# An antibody Fv against a Kazal-like domain

The starting design is an antibody Fv that sits across a loop, a helix and neighbouring strands of its target, a Kazal-like domain-containing protein from Bacteroidota. All structures and binding effects here are computed rather than measured, and may be mistaken.

Target: MKHIIHPLLLLFLINFGCVKNTEVEETCIDERLIDETMACYMIYAPVCGCNNVTYSNDCIANISGVLNYTEGACEETN

Starting design: VH: EVQLVESGGGLVQPGGSLRLSCAASGFTLSSYLMSWVRQAPGKGLEWVSLISIYIGFAYYADSVKGRFTISRDNSKNTLYLQMNSLRAEDTAVYYCARLQAKDVPSGFGVWGQGTLVTVSS VL: DIQMTQSPSSLSASVGDRVTITCQASQDIDDNLNWYQQKPGKAPKLLIYDATSLQTGVPSRFSGSGSGTDFTFTISSLQPEDIATYYCQQMYIIPLTFGQGTKVEIK

In silico complex, binder last:
Amino acid sequence: MKHIIHPLLLLFLINFGCVKNTEVEETCIDERLIDETMACYMIYAPVCGCNNVTYSNDCIANISGVLNYTEGACEETN
Amino acid sequence: EVQLVESGGGLVQPGGSLRLSCAASGFTLSSYLMSWVRQAPGKGLEWVSLISIYIGFAYYADSVKGRFTISRDNSKNTLYLQMNSLRAEDTAVYYCARLQAKDVPSGFGVWGQGTLVTVSS
Amino acid sequence: DIQMTQSPSSLSASVGDRVTITCQASQDIDDNLNWYQQKPGKAPKLLIYDATSLQTGVPSRFSGSGSGTDFTFTISSLQPEDIATYYCQQMYIIPLTFGQGTKVEIK
Repeated sequence: MKHIIHPLLLLFLINFGCVKNTEVEETCIDERLIDETMACYMIYAPVCGCNNVTYSNDCIANISGVLNYTEGACEETN
Repeated sequence: EVQLVESGGGLVQPGGSLRLSCAASGFTLSSYLMSWVRQAPGKGLEWVSLISIYIGFAYYADSVKGRFTISRDNSKNTLYLQMNSLRAEDTAVYYCARLQAKDVPSGFGVWGQGTLVTVSS
Repeated sequence: DIQMTQSPSSLSASVGDRVTITCQASQDIDDNLNWYQQKPGKAPKLLIYDATSLQTGVPSRFSGSGSGTDFTFTISSLQPEDIATYYCQQMYIIPLTFGQGTKVEIK
């Protein structure tokens, strides 16, 4: 169970149009790691989360529950 | 007493490698943002690298990116700077410094004494 | 990158004089500006953080002001032990950058 990605859950939810379920995003966001009470340092050092959202620094990404991120702002989409 | 002590500086040839150490006492290293700052002889201060409180994440100045690696060993309460492909312009005193990682940003409030790295043939 | 331009590069003043050093950022950094003192052969020492806040244990003759791009560091009455080089430093965006320094001497 620890190694299992939820591809069936993702496919199941895509078929319901514009409604998004937080369960579709579970592989990037761990809600147990969200910490809205922590004050992060304010240095701008952008990272790109696995959800393709730019966070102002790594601390902000972490308290938002993002499991993986890379240095730099996300690439703009068409 | 809060203290930082650098070691590992010395004379090294261009293209060589060196690892600097910064031993911390009086506080838990992994609870703070830690940085290396260098100063070439007779010159000003230059920021080199910053290591996150989160495992495996760090930031680097462009002049050292790809050549230097900041890391820490929490069991030894020690910060490291691995310097590879050294160049003459890397000659400097290297300081480790502590930054507060909390809701009130502060500057580098704790510094080590520095360790000299000389890159020369 | 944010360039920090410090003025003057050096100055000489008498004991008791008011000393003023300026620091200009190449873009708005709000109040994310620190001042350090460095004596010969020693590590830098933080004096002022967040543009105006005095670090614990720093004498009250030291002060900072400004926000945005223009910042001022003041020693209200220069003392012999204040001979040092002073640096401003922005803490707003990576890479963190310092001014070139201002050397303060007693004449």

Residues are numbered sequentially along each chain, not by an antibody convention. Light-chain CDR-L3 lies along the target's Ile43–Ala45 loop segment, and heavy-chain Leu33 touches target Tyr41. In heavy-chain CDR-H2, Ser52 and Tyr59 hydrogen-bond to target Asp58, Tyr54 rests on the helix, and Phe57 covers the strands. Heavy-chain Lys65 forms a salt bridge with target Glu71.

Each mutant is compared with the baseline, the best design so far.

## Around target Ile43 and Tyr44

Problem: What does heavy-chain Leu99Ile do to binding?

Solution: Predicted affinity is essentially unchanged. Leu99, in CDR-H3, only grazes target Ile43, and isoleucine makes no lasting contact, so little seems to be at stake. The baseline stays.

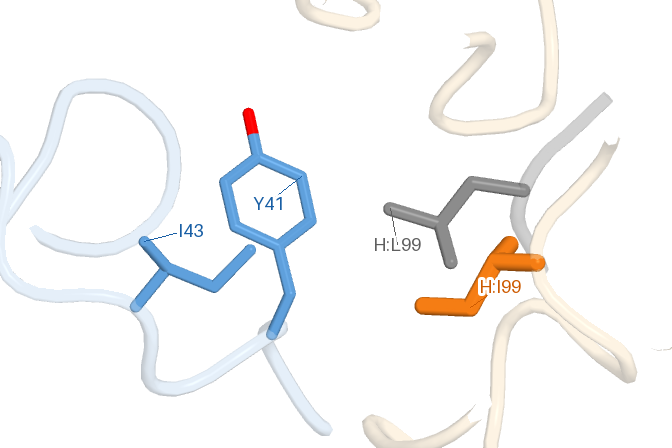
Heavy-chain Leu99Ile near target Tyr41 and Ile43, with the old side chain gray, the new one orange and target residues blue. Here and below, any dashes link polar atoms that lie close in one sampled model; the text counts only contacts that most of the models share.

Problem: How does light-chain Ile93Met fare in CDR-L3?

Solution: It is expected to enhance affinity, and becomes the baseline. Both side chains lie against target Tyr44, so the contacts alone do not explain the gain. Flexible, unbranched methionine may fit the ring better.

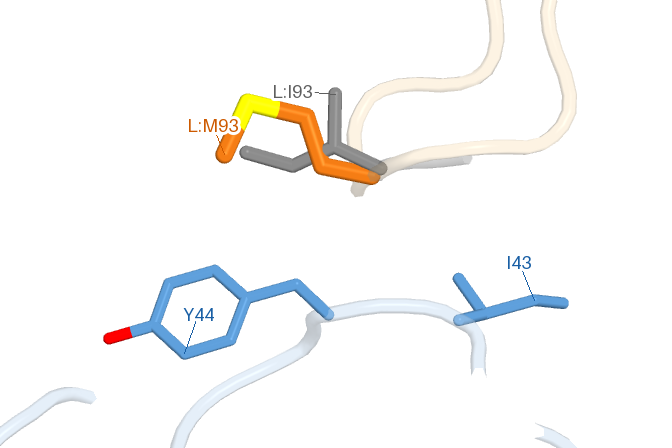
Light-chain Ile93Met with target Ile43 and Tyr44.

## CDR-H2 at the target helix

Problem: What follows from heavy-chain Tyr59Phe?

Solution: A large predicted loss. Tyr59 packs against target Ala45 and Asp58, hydrogen-bonding to their backbone and to the Asp58 side chain. Phenylalanine lacks the hydroxyl, and the mutant yields no reliable binding arrangement, suggesting that these bonds anchor the complex.

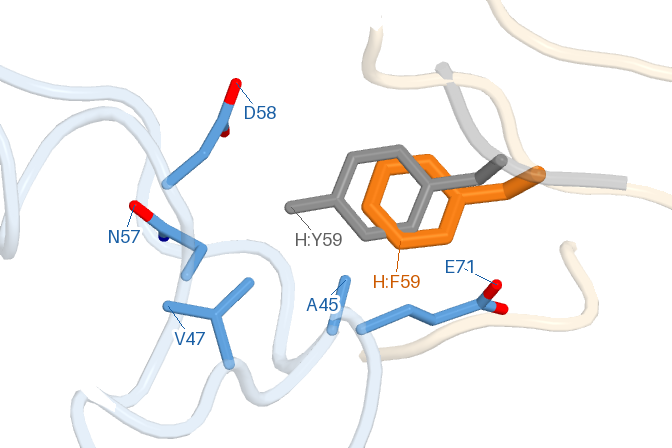
Heavy-chain Tyr59Phe with target Ala45, Val47 and Asp58.

Problem: What about a polar ring, heavy-chain Tyr59His?

Solution: Predicted affinity is lower. Histidine touches target Ala45 and Glu71 but makes none of tyrosine's hydrogen bonds, probably because it is too short. The heavy-chain Lys65 salt bridge also disappears. Tyrosine stays.

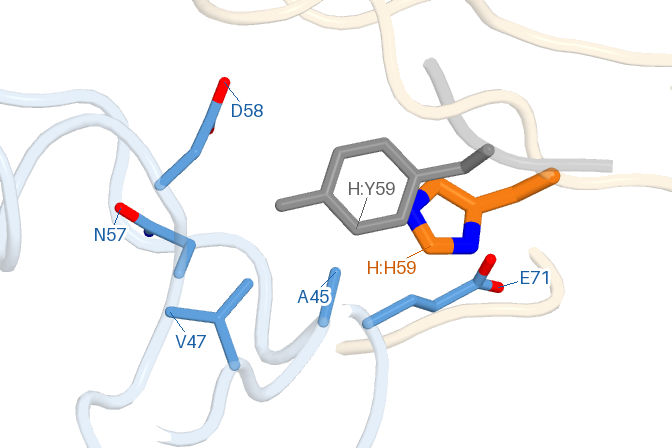
Heavy-chain Tyr59His with target Ala45, Asp58 and Glu71.

Problem: How does heavy-chain Tyr54Leu compare?

Solution: This mutant is expected to be a stronger binder and is carried forward. Tyrosine rests on target Cys59 and Asn62; leucine keeps Asn62 and trades Cys59 for Met38. A compact aliphatic side chain may suit this spot beside the helix better than a broad ring.

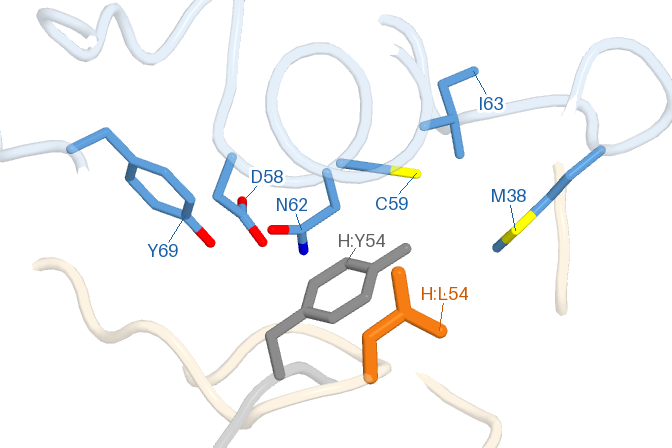
Heavy-chain Tyr54Leu with target Met38, Cys59 and Asn62.

Problem: With heavy-chain Leu54 in place, what does heavy-chain Tyr59Phe do?

Solution: It is expected to reduce affinity sharply. Phenylalanine keeps the packing that tyrosine now makes against target Ala45, Val47, Asp58 and Glu71, but not the hydrogen bonds. That points to the hydroxyl as the crucial group.

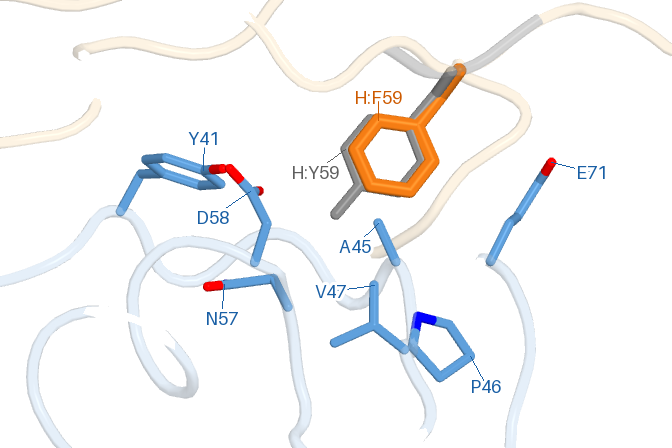
Heavy-chain Tyr59Phe with target Ala45, Val47, Asp58 and Glu71.

## The target loop and its flanks

Problem: What results from heavy-chain Leu33Arg + Leu54Ala + light-chain Ile94Val?

Solution: Predicted affinity is much lower. Heavy-chain Arg33, in CDR-H1, still packs against target Tyr41 and adds a hydrogen bond to it. Light-chain Val94 preserves the backbone bond to target Tyr44 and the contact with Ala45. Heavy-chain Ala54 loses target Met38 and scarcely reaches Asn62. Lost packing or the cost of burying arginine could contribute, but neither is isolated.

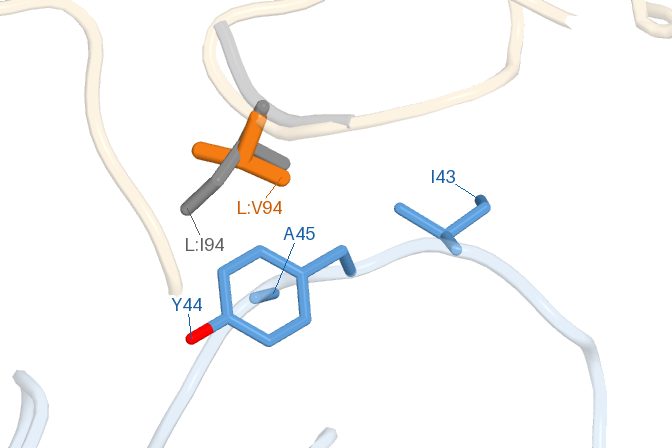
Light-chain Ile94Val with target Ile43, Tyr44 and Ala45.

Problem: How does a flexible side chain do in heavy-chain Tyr59Met?

Solution: The mutant is expected to be a far weaker binder, and no dependable bound structure emerges. Methionine offers neither the ring nor the hydroxyl with which tyrosine engages target Ala45 and Asp58.

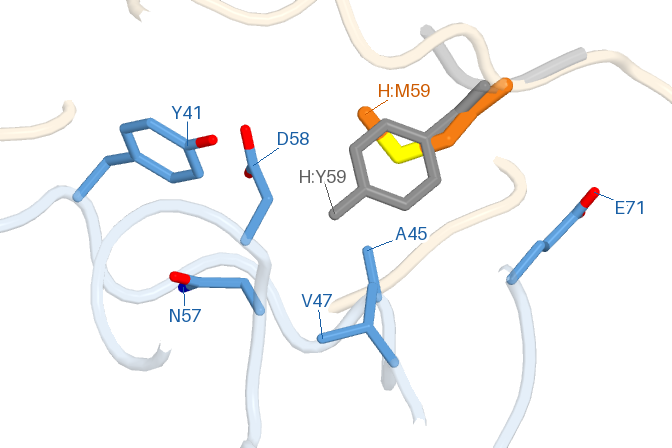
Heavy-chain Tyr59Met with target Ala45, Val47 and Asp58.

Problem: And a branched one, heavy-chain Tyr59Leu?

Solution: The predicted loss is large. Leucine retains only the contact with target Glu71. Light-chain Ile94 gains packing against target Ile43, which apparently cannot make up for the missing hydrogen bonds and ring contacts.

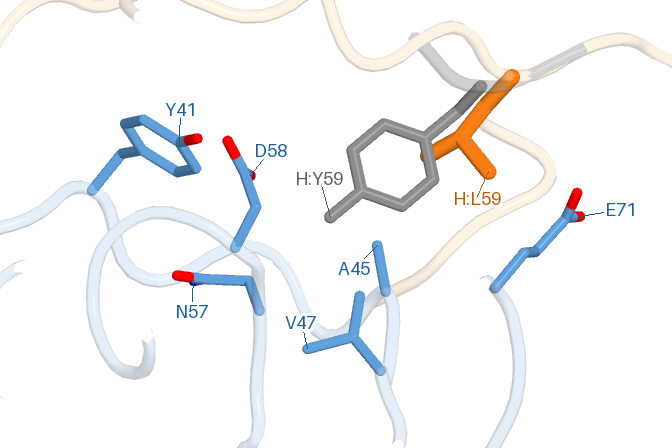
Heavy-chain Tyr59Leu with target Ala45, Asp58 and Glu71.

Problem: What is the effect of light-chain Leu96His in CDR-L3?

Solution: It is expected to reduce affinity greatly. Histidine packs against target Ile43, which leucine only brushes in this baseline, but light-chain Met91 loses its own contact there. A polar ring may be a poor neighbour for this hydrophobic side chain.

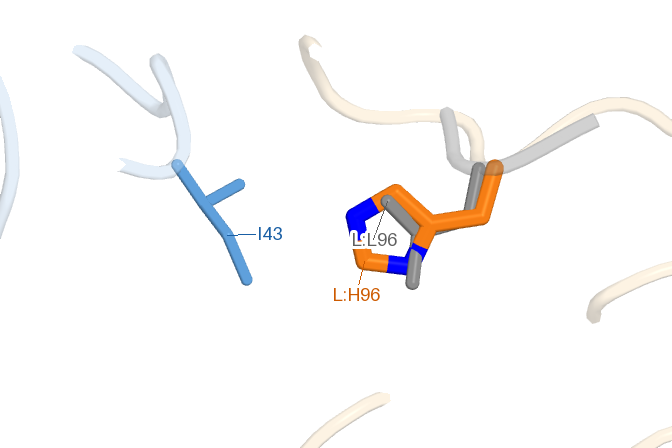
Light-chain Leu96His with target Ile43.

Problem: How does heavy-chain Leu33Met + Phe57Met + light-chain Ile94Tyr fare?

Solution: Predicted affinity is far lower, and the binder's placement becomes uncertain. The original residues contact target Tyr41, the strands and Tyr44–Ala45, respectively. With all these areas altered together, no single substitution can be blamed.

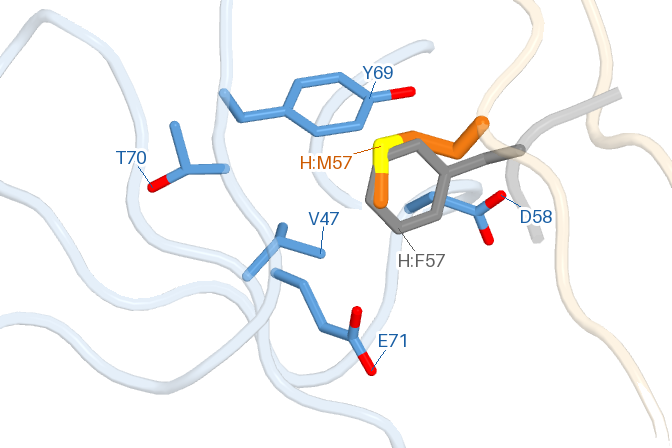
Heavy-chain Phe57Met with target Val47, Asp58, Tyr69 and Glu71.

Problem: What happens with heavy-chain Ser52Thr + Tyr59Ser + Pro105Thr?

Solution: A large predicted loss, with no convincing model of the complex. In the baseline, heavy-chain Ser52 hydrogen-bonds to target Tyr41 and Asp58, and heavy-chain Pro105, in CDR-H3, rests on target Tyr41 and Ile43. Serine at 59 is probably too short to put its hydroxyl where tyrosine does, though the other substitutions may matter too.

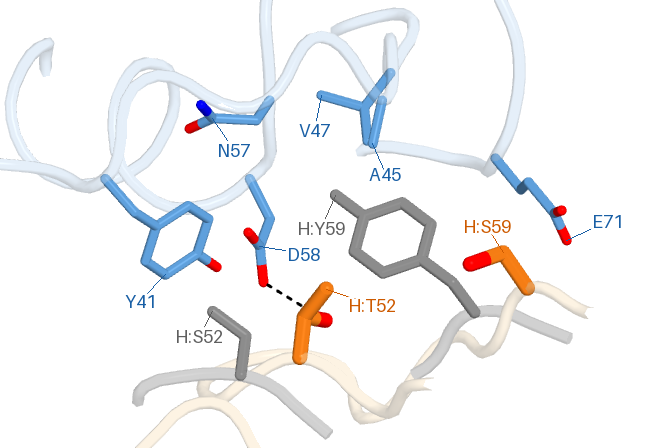
Heavy-chain Tyr59Ser + Ser52Thr with target Tyr41, Ala45 and Asp58.

## The target strands and the interface rim

Problem: What does heavy-chain Phe57Leu do?

Solution: The mutant is expected to bind much more weakly. Phenylalanine spreads over target Val47, Asp58, Tyr69 and Glu71, whereas leucine only skims the first three. Heavy-chain Tyr59 also loses its packing against target Val47 and its hydrogen bonds to Asp58. The large ring therefore seems both to cover the strands and to position its neighbour.

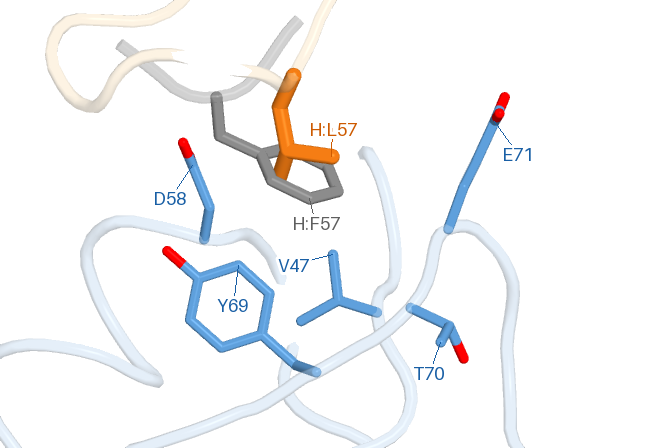
Heavy-chain Phe57Leu with target Val47, Asp58, Tyr69 and Glu71.

Problem: How does heavy-chain Phe57His + Tyr59Phe + light-chain Met93Ile compare?

Solution: Predicted affinity is much lower. Heavy-chain His57 keeps target Asp58 and Tyr69 but loses Val47 and Glu71, while heavy-chain Phe59 packs without hydrogen bonding. Light-chain Ile93 still touches target Tyr44, but undoes an earlier predicted gain. Tyr59Phe is costly alone, so the share due to histidine is unknown.

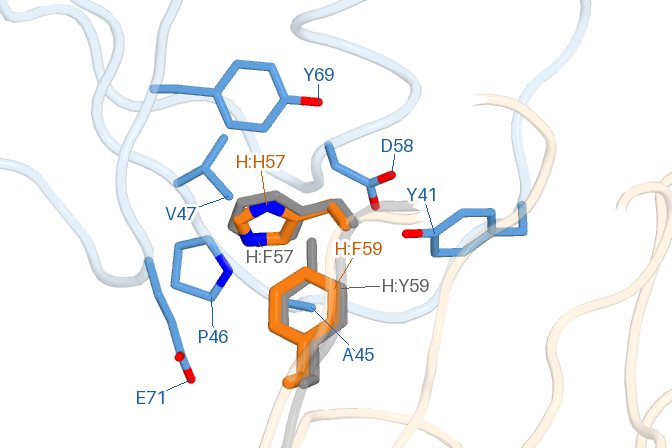
Heavy-chain Tyr59Phe + Phe57His with target Ala45, Val47, Asp58 and Tyr69.

Problem: What follows from heavy-chain Ile55Asn + Val104Pro + light-chain Tyr92Asp?

Solution: Predicted affinity is higher, and all three substitutions enter the baseline. Heavy-chain Ile55 only grazes target Asn62 and Tyr69, whereas asparagine hydrogen-bonds to Tyr69. Neither valine nor proline at heavy-chain 104 makes a persistent target contact. Light-chain Asp92 keeps the backbone bond to target Tyr44. The new hydrogen bond is a plausible contributor, but is not tested alone.

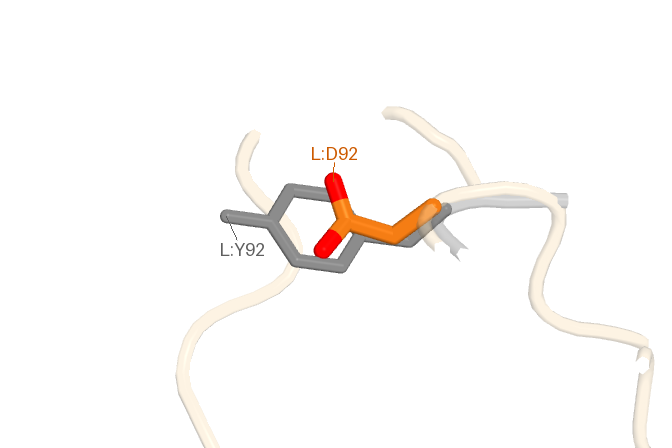
Light-chain Tyr92Asp, with no target residue close enough to be drawn.

Problem: What is the effect of heavy-chain Ile53Arg + Asn55Tyr + light-chain Ile94Phe?

Solution: The combination is expected to reduce affinity substantially. Heavy-chain 53 stays marginal near target Met38, and heavy-chain Tyr55 swaps the hydrogen bond to target Tyr69 for packing against it and Asn62. Light-chain Phe94 packs against target Ile43 and Ala45 but loses the backbone bond to Tyr44. Heavy-chain Phe57 and Tyr59 also shed strand contacts, although heavy-chain Pro105 gains target Tyr41. The bulkier side chains may together shift the binder.

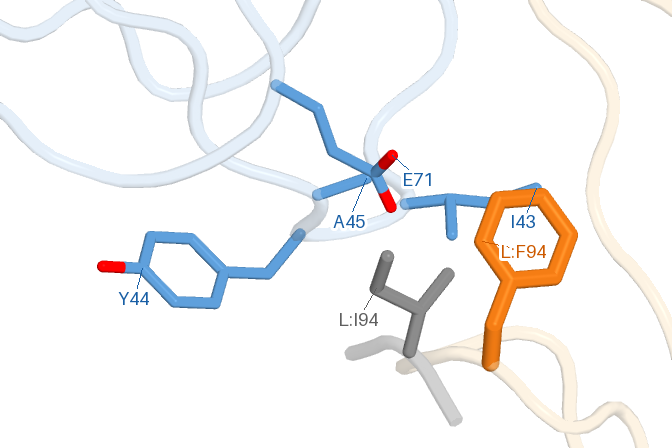
Light-chain Ile94Phe with target Ile43, Tyr44 and Ala45.

Problem: How does heavy-chain Ile53Glu + light-chain Asp92Pro + Ile94Val fare?

Solution: It brings a predicted loss, so the baseline stays. Light-chain Pro92 and Val94 keep their backbone bonds to target Tyr44, and heavy-chain Glu53 only brushes target Tyr41. Heavy-chain Tyr59 and Lys102 gain hydrogen bonds to target Tyr41 and the Ala39 backbone, respectively. However, heavy-chain Leu54 loses target Asn62, heavy-chain Asn55 loses Tyr69, and light-chain Met91 loses Ile43. The exchange seems unfavorable, with no one substitution singled out.

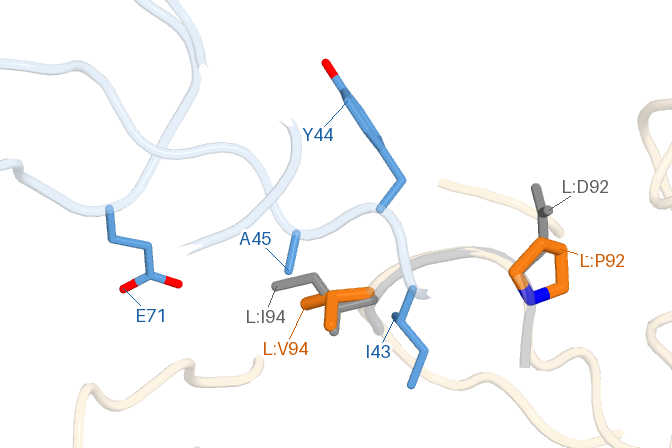
Light-chain Ile94Val + Asp92Pro with target Ile43, Tyr44 and Ala45.

## The whole interface

The best design carries heavy-chain Tyr54Leu + Ile55Asn + Val104Pro and light-chain Tyr92Asp + Ile93Met. Its predicted affinity is far higher than the starting design's, with moderate confidence in the modelled interface.

Final design: VH: EVQLVESGGGLVQPGGSLRLSCAASGFTLSSYLMSWVRQAPGKGLEWVSLISILNGFAYYADSVKGRFTISRDNSKNTLYLQMNSLRAEDTAVYYCARLQAKDPPSGFGVWGQGTLVTVSS VL: DIQMTQSPSSLSASVGDRVTITCQASQDIDDNLNWYQQKPGKAPKLLIYDATSLQTGVPSRFSGSGSGTDFTFTISSLQPEDIATYYCQQMDMIPLTFGQGTKVEIK

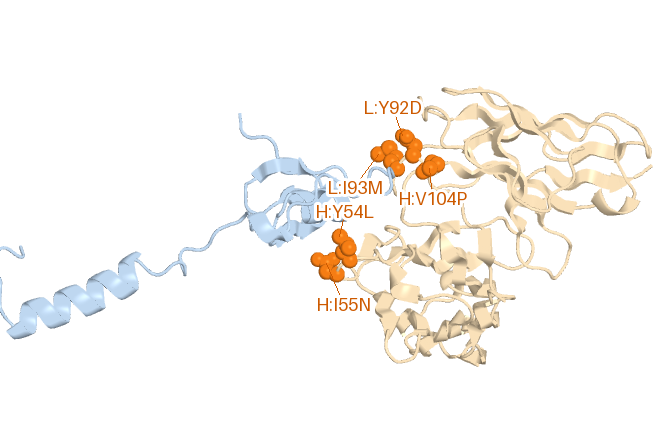
The final complex, with the target pale blue, the binder pale orange and side chains that differ from the start as orange spheres.

The predictions favor a heavy-chain core of Tyr59, hydrogen-bonded to target Ala45 and Asp58, and Phe57, laid across the strands. Every design replacing either fares worse. Around them, they favor mid-sized, nonpolar leucine at heavy-chain 54 and, less certainly, asparagine at 55 to bond with target Tyr69. Heavy-chain Leu33, Ser52 and Lys65 retain their contacts with target Tyr41, Asp58 and Glu71.

On the light chain, they favor methionine at 93 against target Tyr44, backbone bonds from 92 and 94 to that same residue, and nonpolar Met91 and Leu96 near target Ile43. They disfavor losing the heavy-chain Tyr59 hydroxyl, shrinking heavy-chain Phe57 and placing histidine at light-chain 96. Aromatic side chains at light-chain 94 also look risky, though they are seen only alongside other substitutions.